Student: The target is the immunity protein Imm1, from Bacteroidota, and a small helical binder is being redesigned against it.
Target sequence: MIGAQFLIEDFKSDSNINDYKPYFLDYEANINEYSNSGYFEYKNEEGGDITLFFVAVNGKFSLRYDDNIPNSSSEPSYYSIGNPDSINQIIDAGDENMIPLGSLLDADTAWLVINEFFEHPKQKSTSIKWVNAEQLDWDGVE
Starting binder sequence: MTIEEARRYLERVRENGIRRIREHPDLDEKEKRNLIKALKRVLRFFRGKLEILKPKSPEELLKYIIFKVRLQLPGEAYRTLKSIVEQ

Backbone model:
Amino acid sequence: MIGAQFLIEDFKSDSNINDYKPYFLDYEANINEYSNSGYFEYKNEEGGDITLFFVAVNGKFSLRYDDNIPNSSSEPSYYSIGNPDSINQIIDAGDENMIPLGSLLDADTAWLVINEFFEHPKQKSTSIKWVNAEQLDWDGVE
Amino acid sequence: MTIEEARRYLERVRENGIRRIREHPDLDEKEKRNLIKALKRVLRFFRGKLEILKPKSPEELLKYIIFKVRLQLPGEAYRTLKSIVEQ
Repeated sequence: MIGAQFLIEDFKSDSNINDYKPYFLDYEANINEYSNSGYFEYKNEEGGDITLFFVAVNGKFSLRYDDNIPNSSSEPSYYSIGNPDSINQIIDAGDENMIPLGSLLDADTAWLVINEFFEHPKQKSTSIKWVNAEQLDWDGVE
Repeated sequence: MTIEEARRYLERVRENGIRRIREHPDLDEKEKRNLIKALKRVLRFFRGKLEILKPKSPEELLKYIIFKVRLQLPGEAYRTLKSIVEQ
């Protein structure tokens, strides 16, 4: 039961993952000129949600995993790590979407993580490394 | 709603939101700065997109604002700013 919010379009419950494959694997043909972001959401039957956010930049994708299930022992939010050397460098990814530059993943890797989210949303992917969002320096200028 | 009405709505949200953040009894100064930055980013985005989005009502525009707030902020920070903006 994975819902999807793709850009500023209406929310789609009960999503088929294959509907989104071209956006991630064929980004140039499917980009939206005025929005580069969205999320997939798992609603937990016992309360709370788990959300996988994405922000696209030139065919690469920053992912954020938010675990908002009550009484979770983990910190609530993690960014993907693609390049650890630039993970502390916060950039505007377009449309005022501030992301760690080092969080950008290749399309193939991002798609793998999205597939894992659809199969096991309660388990943060072990195919990549993640950083706790609160450990990053968000005090940049502006 | 007209584009002019939407612009005024965004400015009211900005002014009220910043005031409510600054007056918030439970936020420390770092949290206040982070929320104000996020609010300003969200409202700048929508101010530049009104001609394309053409929101039909203040309620629809608020829904768009909340979506962008959710993208900007994780967890508790998101819920706090959402509550402030919805007042």
Every rise, fall or tie in binding discussed here is a computed estimate, as are the structures; none of it is measured. Round one puts three mutations into the starting binder: K37N/L53F/L71M. Positions 37 and 53 are on helix 2, and 71 is on helix 3. Is binding lost with K37N/L53F/L71M?

Tutor: No, it's predicted to be gained, so this triple mutant becomes the baseline. Lys37 rests against the target's Glu142, and Asn37 still does. Leu53 touches only the target's Ile8, while Phe53 reaches Leu7, Ile8 and Tyr34. Met71 keeps Leu71's contacts with the target's Ser37 and Phe53 and adds Gly38; the backbone hydrogen bond from position 71 to the target's Arg64 stays. The binder's Phe67 also picks up the target's Phe6. The likely reason is that larger nonpolar side chains cover more of a greasy patch, but the three mutations came together, so none can claim the gain alone.

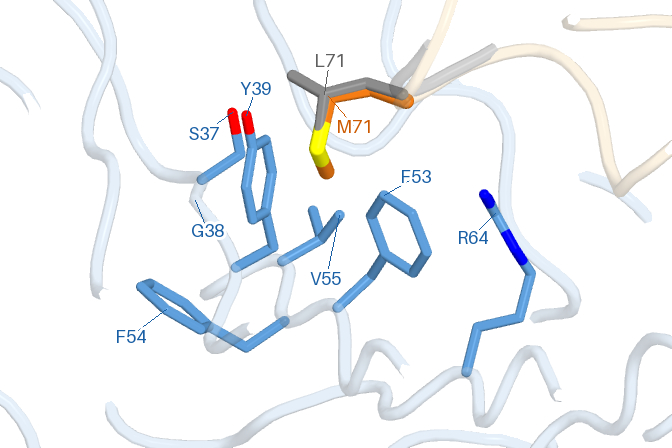
Close-up of L71M, with the old side chain in gray, the new one in orange and target residues including Ser37, Gly38, Phe53 and Arg64 in blue. Dashes in these pictures mark polar contacts in a single prediction; the text follows the consensus of the predictions, so the two can differ.

Student: Round two changes one residue of that baseline, on helix 3: Y64I, an aromatic ring with a hydroxyl swapped for a branched aliphatic chain. Does Y64I confer improved recognition of the target?

Tutor: No, recognition is predicted to worsen, and the baseline stays. Tyr64 lies against the target's Leu7 and Ile8, whereas Ile64 only grazes Leu7. Two lysines on the binder do find something new: Lys49 forms a salt bridge with the target's Asp95, and Lys68 settles against Leu7. Those gains apparently don't make up for the loss. The smaller isoleucine probably just covers less of the nonpolar surface than the tyrosine ring.

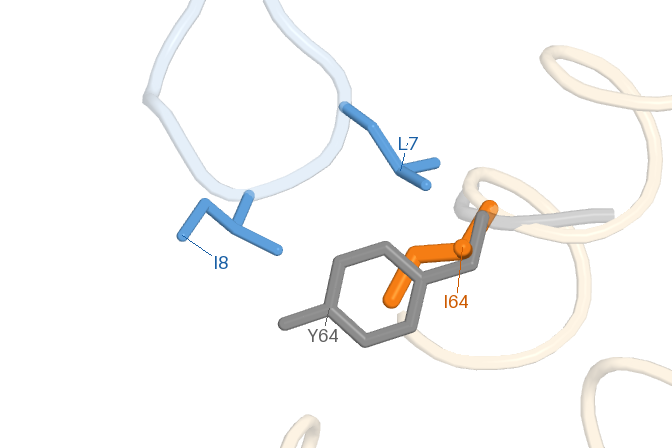
Close-up of Y64I beside the target's Leu7 and Ile8.

Student: Round three is also a single mutation, L73I, in the loop after helix 3. The two side chains have the same atoms, branched differently. Is L73I harmful or helpful to the complex with the target?

Tutor: Harmful, according to the prediction, so the baseline is unchanged. The contacts don't say why. Leucine and isoleucine at 73 both make only a slight touch on the target's Arg64, and nothing else at the interface shifts.

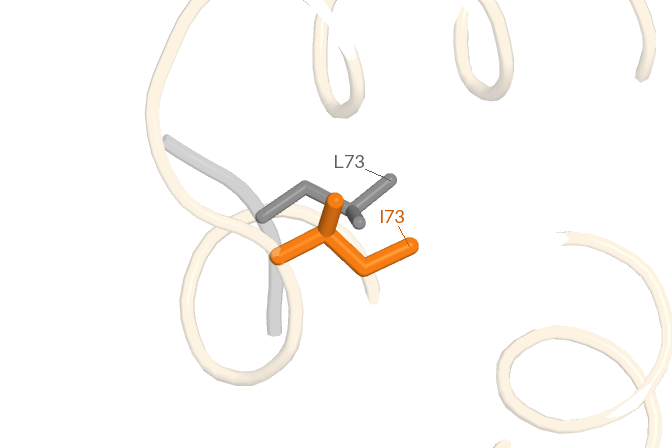
Close-up of L73I, where no target residue is near enough to be drawn.

Student: Round four moves to helix 4 with E76R, which turns a negative side chain into a positive one. Is binding lost with E76R?

Tutor: No, the model expects it to be gained, and the mutation is carried forward into a new baseline. Glu76 has no steady contact with the target. Arg76 makes a light one with the target's Glu75, and the binder's Arg79, one turn along the helix, now forms a salt bridge with that same Glu75. Charge is the plausible reason: an acidic residue facing an acidic target residue is replaced by a basic one.

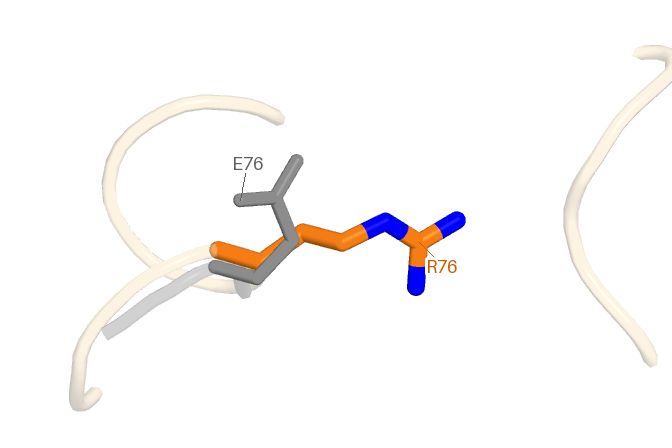
Close-up of E76R, where no target residue is near enough to be drawn.

Student: Round five brings Y64I back on the new baseline, now joined by two helix 2 mutations: A38V/K40N/Y64I. Does A38V/K40N/Y64I confer improved recognition of the target?

Tutor: No; recognition is predicted to be essentially unaffected, so the baseline is kept. Tyr64 gives up its packing against the target's Ile8, and Ile64 offers only a glancing touch on Leu7. Positions 38 and 40 have no steady contact with the target before or after. Since Y64I alone looked unfavorable in round two, A38V and K40N may be compensating for it, but this round can't separate them.

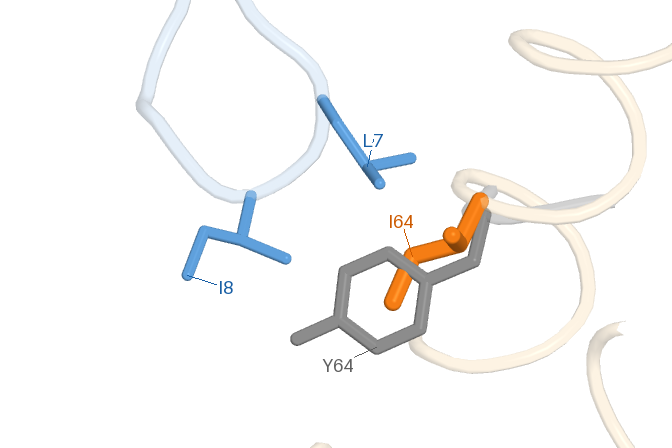
Close-up of Y64I, with the target's Leu7 and Ile8 drawn.

Student: Round six is a single mutation in the middle of helix 2, R44N, from a long charged side chain to a short neutral one. Is R44N harmful or helpful to the complex with the target?

Tutor: Harmful, and by a large predicted margin; the baseline stands. Arg44 holds a salt bridge with the target's Glu96, and Asn44 has no steady contact at all. The loss spreads along the helix: Asn37 no longer packs against the target's Val141, and Arg41 loses its hydrogen bond to that residue's backbone. Asparagine carries no charge, so it can't replace the salt bridge, which is probably much of the problem.

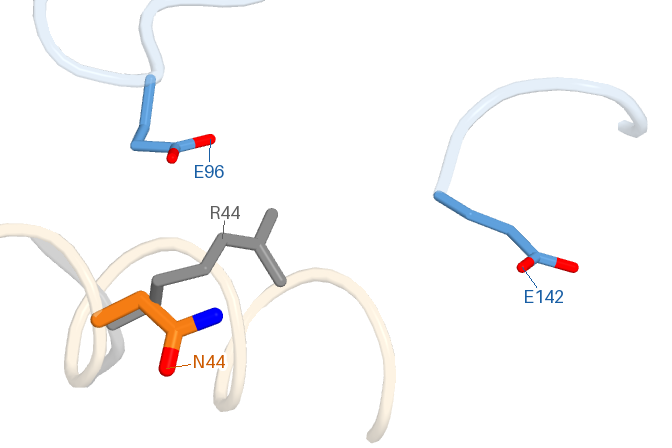
Close-up of R44N, with the target's Glu96 and Glu142 drawn.

Student: Round seven mutates three helix 3 residues at once: F67A/R70G/M71L. Is binding lost with F67A/R70G/M71L?

Tutor: Yes, binding is predicted to decline steeply, and the baseline is retained. Phe67 sits among the target's Gln5, Phe6, Leu7, Gly38 and Tyr39, while Ala67 just brushes Leu7. Arg70 has salt bridges with the target's Glu41 and Asp49, hydrogen bonds to Tyr39 and Thr51, and packing against Tyr39 and Phe53. Gly70 keeps only the backbone hydrogen bond to Arg64. Leu71 still covers Ser37, Gly38 and Phe53 but loses its own backbone bond to Arg64. Arg79 also drops its salt bridge with Glu75 for a hydrogen bond to Asn68. Losing a large ring and a charged side chain together likely explains much of the fall, though the shares can't be divided.

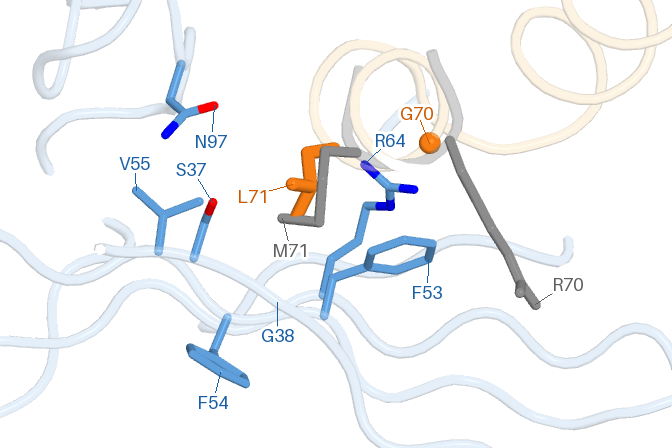
Close-up of M71L and R70G, with target residues including Ser37, Gly38, Phe53 and Arg64 drawn.

Student: Round eight spreads its changes out: K49E on helix 2, P74L in the loop and R79A on helix 4. Does K49E/P74L/R79A confer improved recognition of the target?

Tutor: No, recognition is predicted to worsen, though not as steeply as in round seven. The baseline remains. Leu74 actually gains contact, touching the target's Arg64, Ser77, Ala133 and Glu134 where Pro74 meets only Ser77. Against that, Ala79 has no charge to keep the salt bridge with the target's Glu75, and Glu49 loses Lys49's faint touch on Asp95. Asn37 also comes away from Val141, and Tyr64 from Ile8. The lost positive charges are a reasonable suspect, but the mutations aren't tested separately.

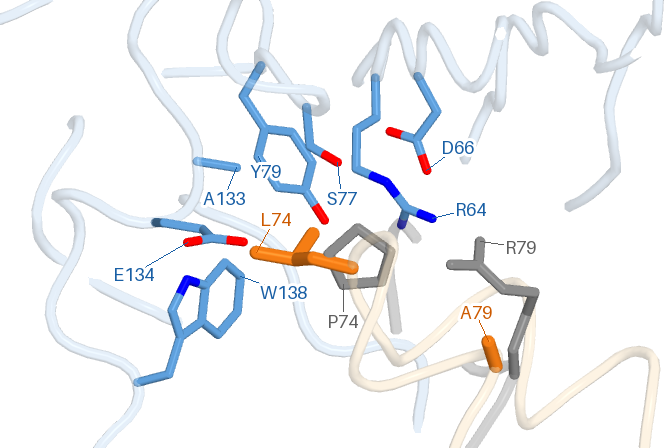
Close-up of P74L and R79A, with target residues including Arg64, Ser77, Ala133 and Glu134 drawn.

Student: Round nine is F53M/Y64Q/R79K, on helices 2, 3 and 4 in that order. The last keeps its positive charge. Is F53M/Y64Q/R79K harmful or helpful to the complex with the target?

Tutor: Harmful, with a large predicted drop, so the baseline holds. Lys79 does preserve the salt bridge with the target's Glu75. Met53 stays on Ile8 but loses Leu7, and Gln64 has only faint touches on Gln5 and Ile8. Elsewhere, Phe67 loses Gly38 and Arg70 loses its contacts with the target's Tyr39, while Phe45 gains Ile8. Giving up two aromatic rings beside a nonpolar patch may be the main cost, but the trio can't be untangled.

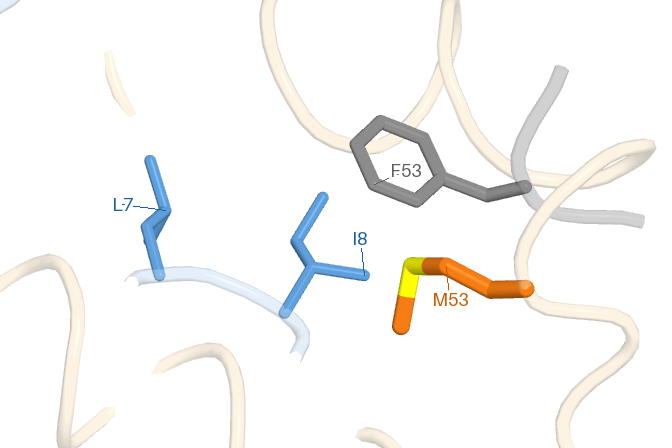
Close-up of F53M beside the target's Leu7 and Ile8.

Student: Round ten combines R44G on helix 2, F67L on helix 3 and L73A in the loop. Is binding lost with R44G/F67L/L73A?

Tutor: Yes, a sharp decline is predicted, and the baseline stays put. Gly44 has no side chain to form the salt bridge with the target's Glu96. Leu67 keeps Gln5, Leu7 and Tyr39 but loses Phe6 and Gly38. Ala73, like Leu73, scarcely meets Arg64. Phe45, Phe53 and Tyr64 each lose a target contact too, and a new salt bridge from Lys49 to Asp95 doesn't rescue the result. The missing charge at 44 fits what round six showed, but the other two mutations may add to the damage.

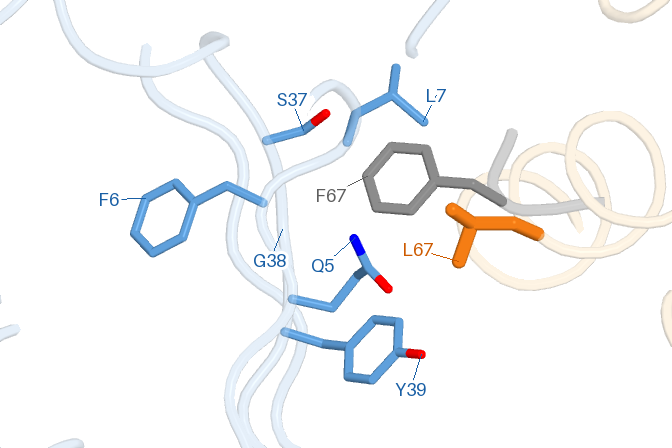
Close-up of F67L, with target residues including Phe6, Leu7, Gly38 and Tyr39 drawn.

Student: Round eleven returns position 37 to its original lysine and changes two helix 3 residues: N37K/Y64I/M71I. Does N37K/Y64I/M71I confer improved recognition of the target?

Tutor: No, recognition is predicted to be far worse, and the baseline is unchanged. Asn37 bonds to the backbone of the target's Val141 and packs against Val141 and Glu142. Lys37 keeps Glu142 but shifts its hydrogen bond to the backbone of Asp139. Ile64 has no steady contact, and Ile71 keeps Phe53 and the backbone bond to Arg64 while losing Ser37 and Gly38. Less nonpolar coverage on helix 3 is a likely contributor, with the individual shares unknown.

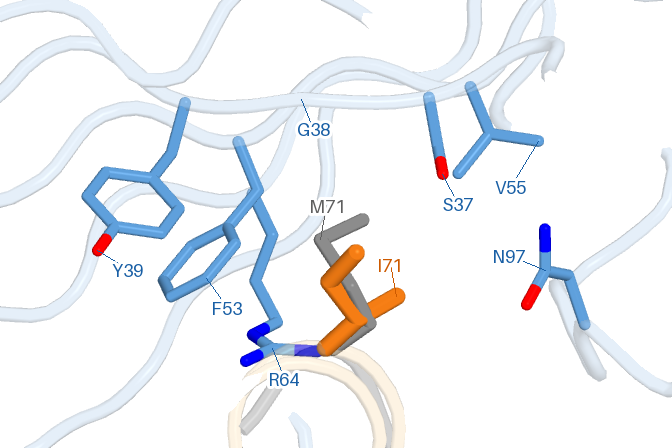
Close-up of M71I, with target residues including Ser37, Gly38, Phe53 and Arg64 drawn.

Student: Round twelve is Y64S/R70W/Q72Y, all on helix 3. It removes one aromatic ring and adds two. Is Y64S/R70W/Q72Y harmful or helpful to the complex with the target?

Tutor: Harmful, and heavily so by prediction; the baseline survives. Trp70 packs against the target's Tyr39, Thr51 and Phe53, but it has no charge to pair with Glu41 and Asp49. Tyr72 finds new packing on Glu96 and Asn97, and bonds to the backbone of Asp95 instead of Glu96. Ser64 loses Ile8, while Phe45 and Phe53 both lose Leu7. The likeliest single reason is that an aromatic ring can't replace arginine's charge between two acids, though all three mutations may contribute.

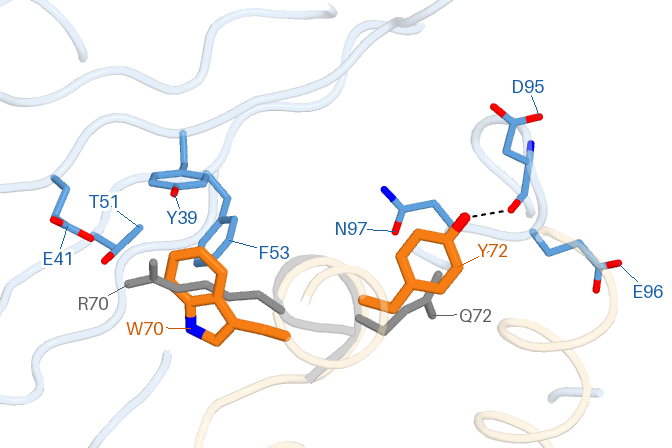
Close-up of R70W and Q72Y, with target residues including Tyr39, Glu41, Glu96 and Asn97 drawn.

Student: Round thirteen works on charge: R33S on helix 2, P74K in the loop and R79E on helix 4. Is binding lost with R33S/P74K/R79E?

Tutor: Yes, binding is predicted to fall a long way, leaving the baseline in place. Arg33 forms a salt bridge with the target's Asp139, and Ser33 has no steady contact. Glu79 loses the salt bridge with the target's Glu75, as expected for two negative charges. Lys74 still rests on Ser77, as Pro74 does. Asn37 and Arg41 also lose their contacts with Val141, despite a new salt bridge between Lys49 and Asp95. Two lost salt bridges make a sensible explanation, but not an isolated one.

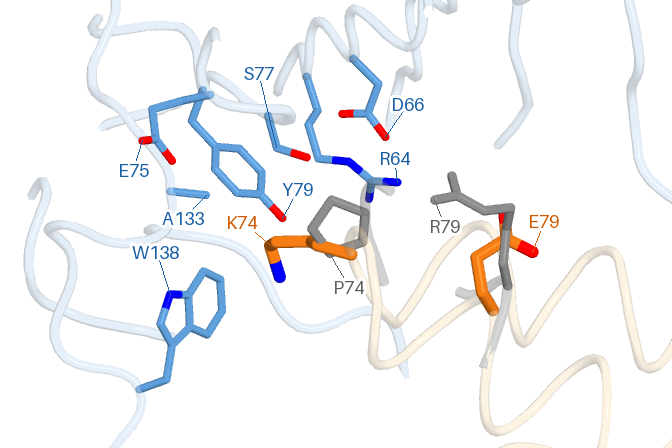
Close-up of P74K and R79E, with target residues including Glu75 and Ser77 drawn.

Student: Round fourteen is one mutation on helix 3, I66D, from nonpolar to negatively charged. Does I66D confer improved recognition of the target?

Tutor: No; recognition is predicted to be about the same, and the baseline is kept. Neither Ile66 nor Asp66 has a steady contact with the target, and the rest of the interface doesn't change. That fits a position facing away from the partner.

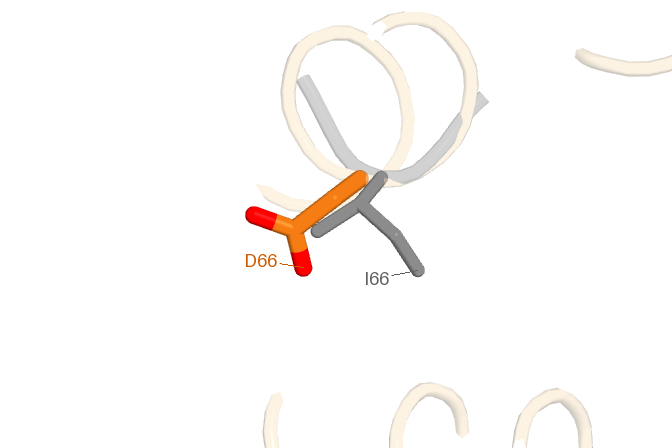
Close-up of I66D, where no target residue is near enough to be drawn.

Student: Round fifteen joins M71T on helix 3 to R76N and R79Y on helix 4. Is M71T/R76N/R79Y harmful or helpful to the complex with the target?

Tutor: Harmful, with another large predicted loss, so the baseline stays. Thr71 keeps the backbone hydrogen bond to the target's Arg64, but its side chain no longer covers Ser37, Gly38 or Phe53. Asn76 loses the light touch on Glu75, and Tyr79 trades its salt bridge there for packing on Asn68. Pro74 and Gly75 gain contacts, yet Tyr64, Phe67 and Arg70 each lose one. Threonine is small and partly polar, which probably suits the site under Met71 poorly, but the helix 4 changes may matter as well.

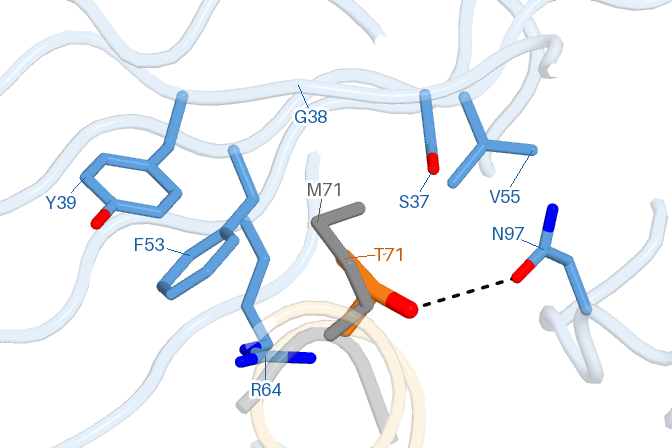
Close-up of M71T, with target residues including Ser37, Gly38, Phe53 and Arg64 drawn.

Student: Round sixteen tests Y64I by itself on the current baseline, which already has Arg76. Is binding lost with Y64I?

Tutor: Yes, binding is predicted to decline strongly, and the baseline is unchanged. Tyr64 packs against the target's Ile8, and Ile64 has no steady contact. Round five put this same mutation into this same baseline alongside A38V and K40N, and came out about even. So the model implies that those two offset the loss, although neither touches the target.

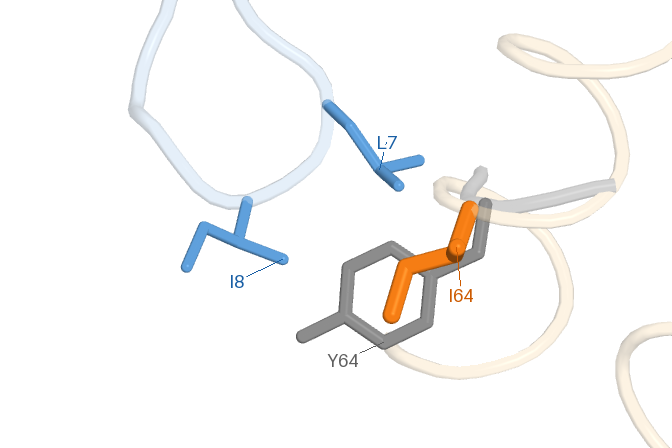
Close-up of Y64I, with the target's Leu7 and Ile8 drawn.

Student: Round seventeen goes large at position 71 on helix 3, with M71W alone. Does M71W confer improved recognition of the target?

Tutor: No, recognition is predicted to be much worse, and the baseline remains. Trp71 keeps Ser37, Phe53 and the backbone bond to Arg64, and it reaches the target's Val55, but it loses Gly38. The binder's Phe45 also loses Leu7, and Phe53 loses both Leu7 and Ile8. Tryptophan is probably too bulky here, gaining a little locally while neighboring contacts give way.

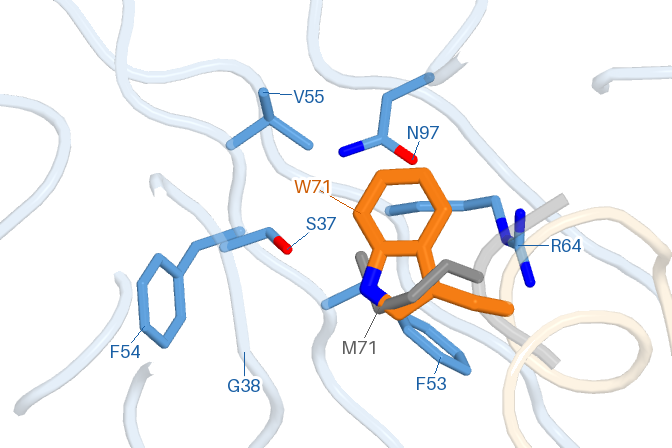
Close-up of M71W, with target residues including Ser37, Gly38, Phe53 and Val55 drawn.

Student: Round eighteen stays on helix 2 with A38V/K40N/I52E. Tyr64 is left alone this time. Is A38V/K40N/I52E harmful or helpful to the complex with the target?

Tutor: Helpful, by prediction, and it becomes the new baseline. The contacts don't explain it. None of the three positions has a steady contact with the target before or after, and Gln72 even loses its hydrogen bond to the backbone of Glu96. The benefit may be indirect. Round five hinted that A38V and K40N help, but I52E has no test of its own.

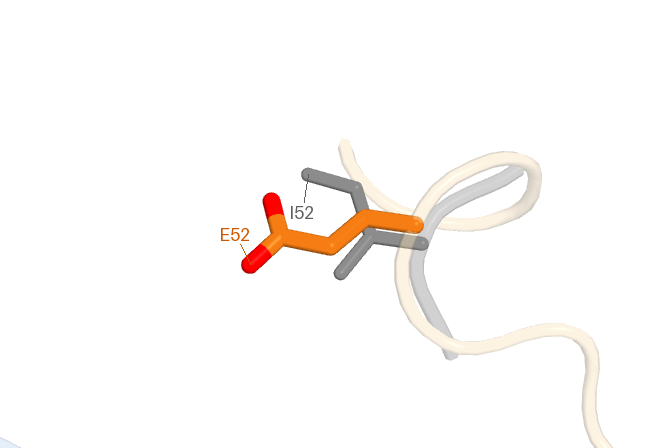
Close-up of I52E, where no target residue is near enough to be drawn.

Student: If the rounds end there, which design is best overall, and how does it compare with the start?

Tutor: The round eighteen design. It carries K37N, A38V, K40N, I52E, L53F, L71M and E76R, and it is predicted to bind far better than the starting binder, with a confidently modelled interface.
Best design sequence: MTIEEARRYLERVRENGIRRIREHPDLDEKEKRNLINVLNRVLRFFRGKLEEFKPKSPEELLKYIIFKVRMQLPGRAYRTLKSIVEQ

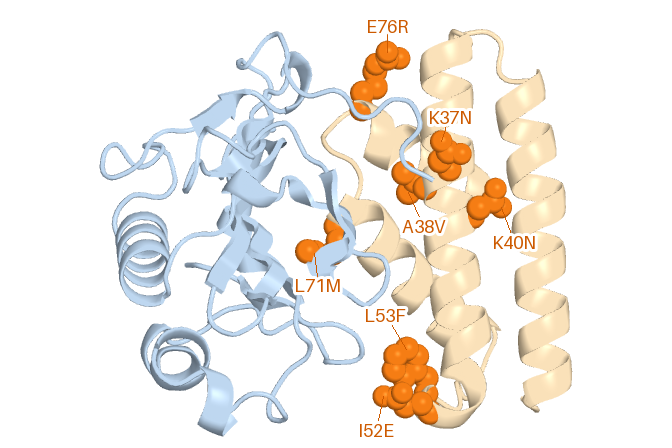
The whole final complex, target in pale blue and binder in pale orange, with the side chains that differ from the start shown as orange spheres.

Student: So what does this target want from a binder?

Tutor: The predictions favor two kinds of side chain, each in its place. The first is positive charge facing the target's acids. Arg44 opposite Glu96 has the clearest support, since losing it alone is predicted to be very costly. Arg70, between Glu41 and Asp49, looks just as central, but glycine and tryptophan were tried there only alongside other mutations. The same caution covers Arg33 opposite Asp139 and Arg79 opposite Glu75. Lysine at 79 keeps the salt bridge, but its round was still poor overall.

The second is nonpolar bulk of the right size. Tyr64 and Phe53 cover the patch around the target's Leu7 and Ile8, and Phe67 extends it to Phe6 and Tyr39. Isoleucine at 64 is predicted to hurt whenever it is tried alone. At 71, methionine seems to fit best: tryptophan alone looks too large, while leucine, isoleucine and threonine appeared only in weaker combinations. Asn37 suits the edge near Val141 and Glu142, though it was never isolated.

What to avoid is negative charge near the target's Glu75, small or neutral replacements for the key arginines, and shrinking the aromatic residues. Leu73 is best left alone, even though its contacts don't show why. Position 66 tolerates change, and 38, 40 and 52 can apparently be improved together without touching the target at all.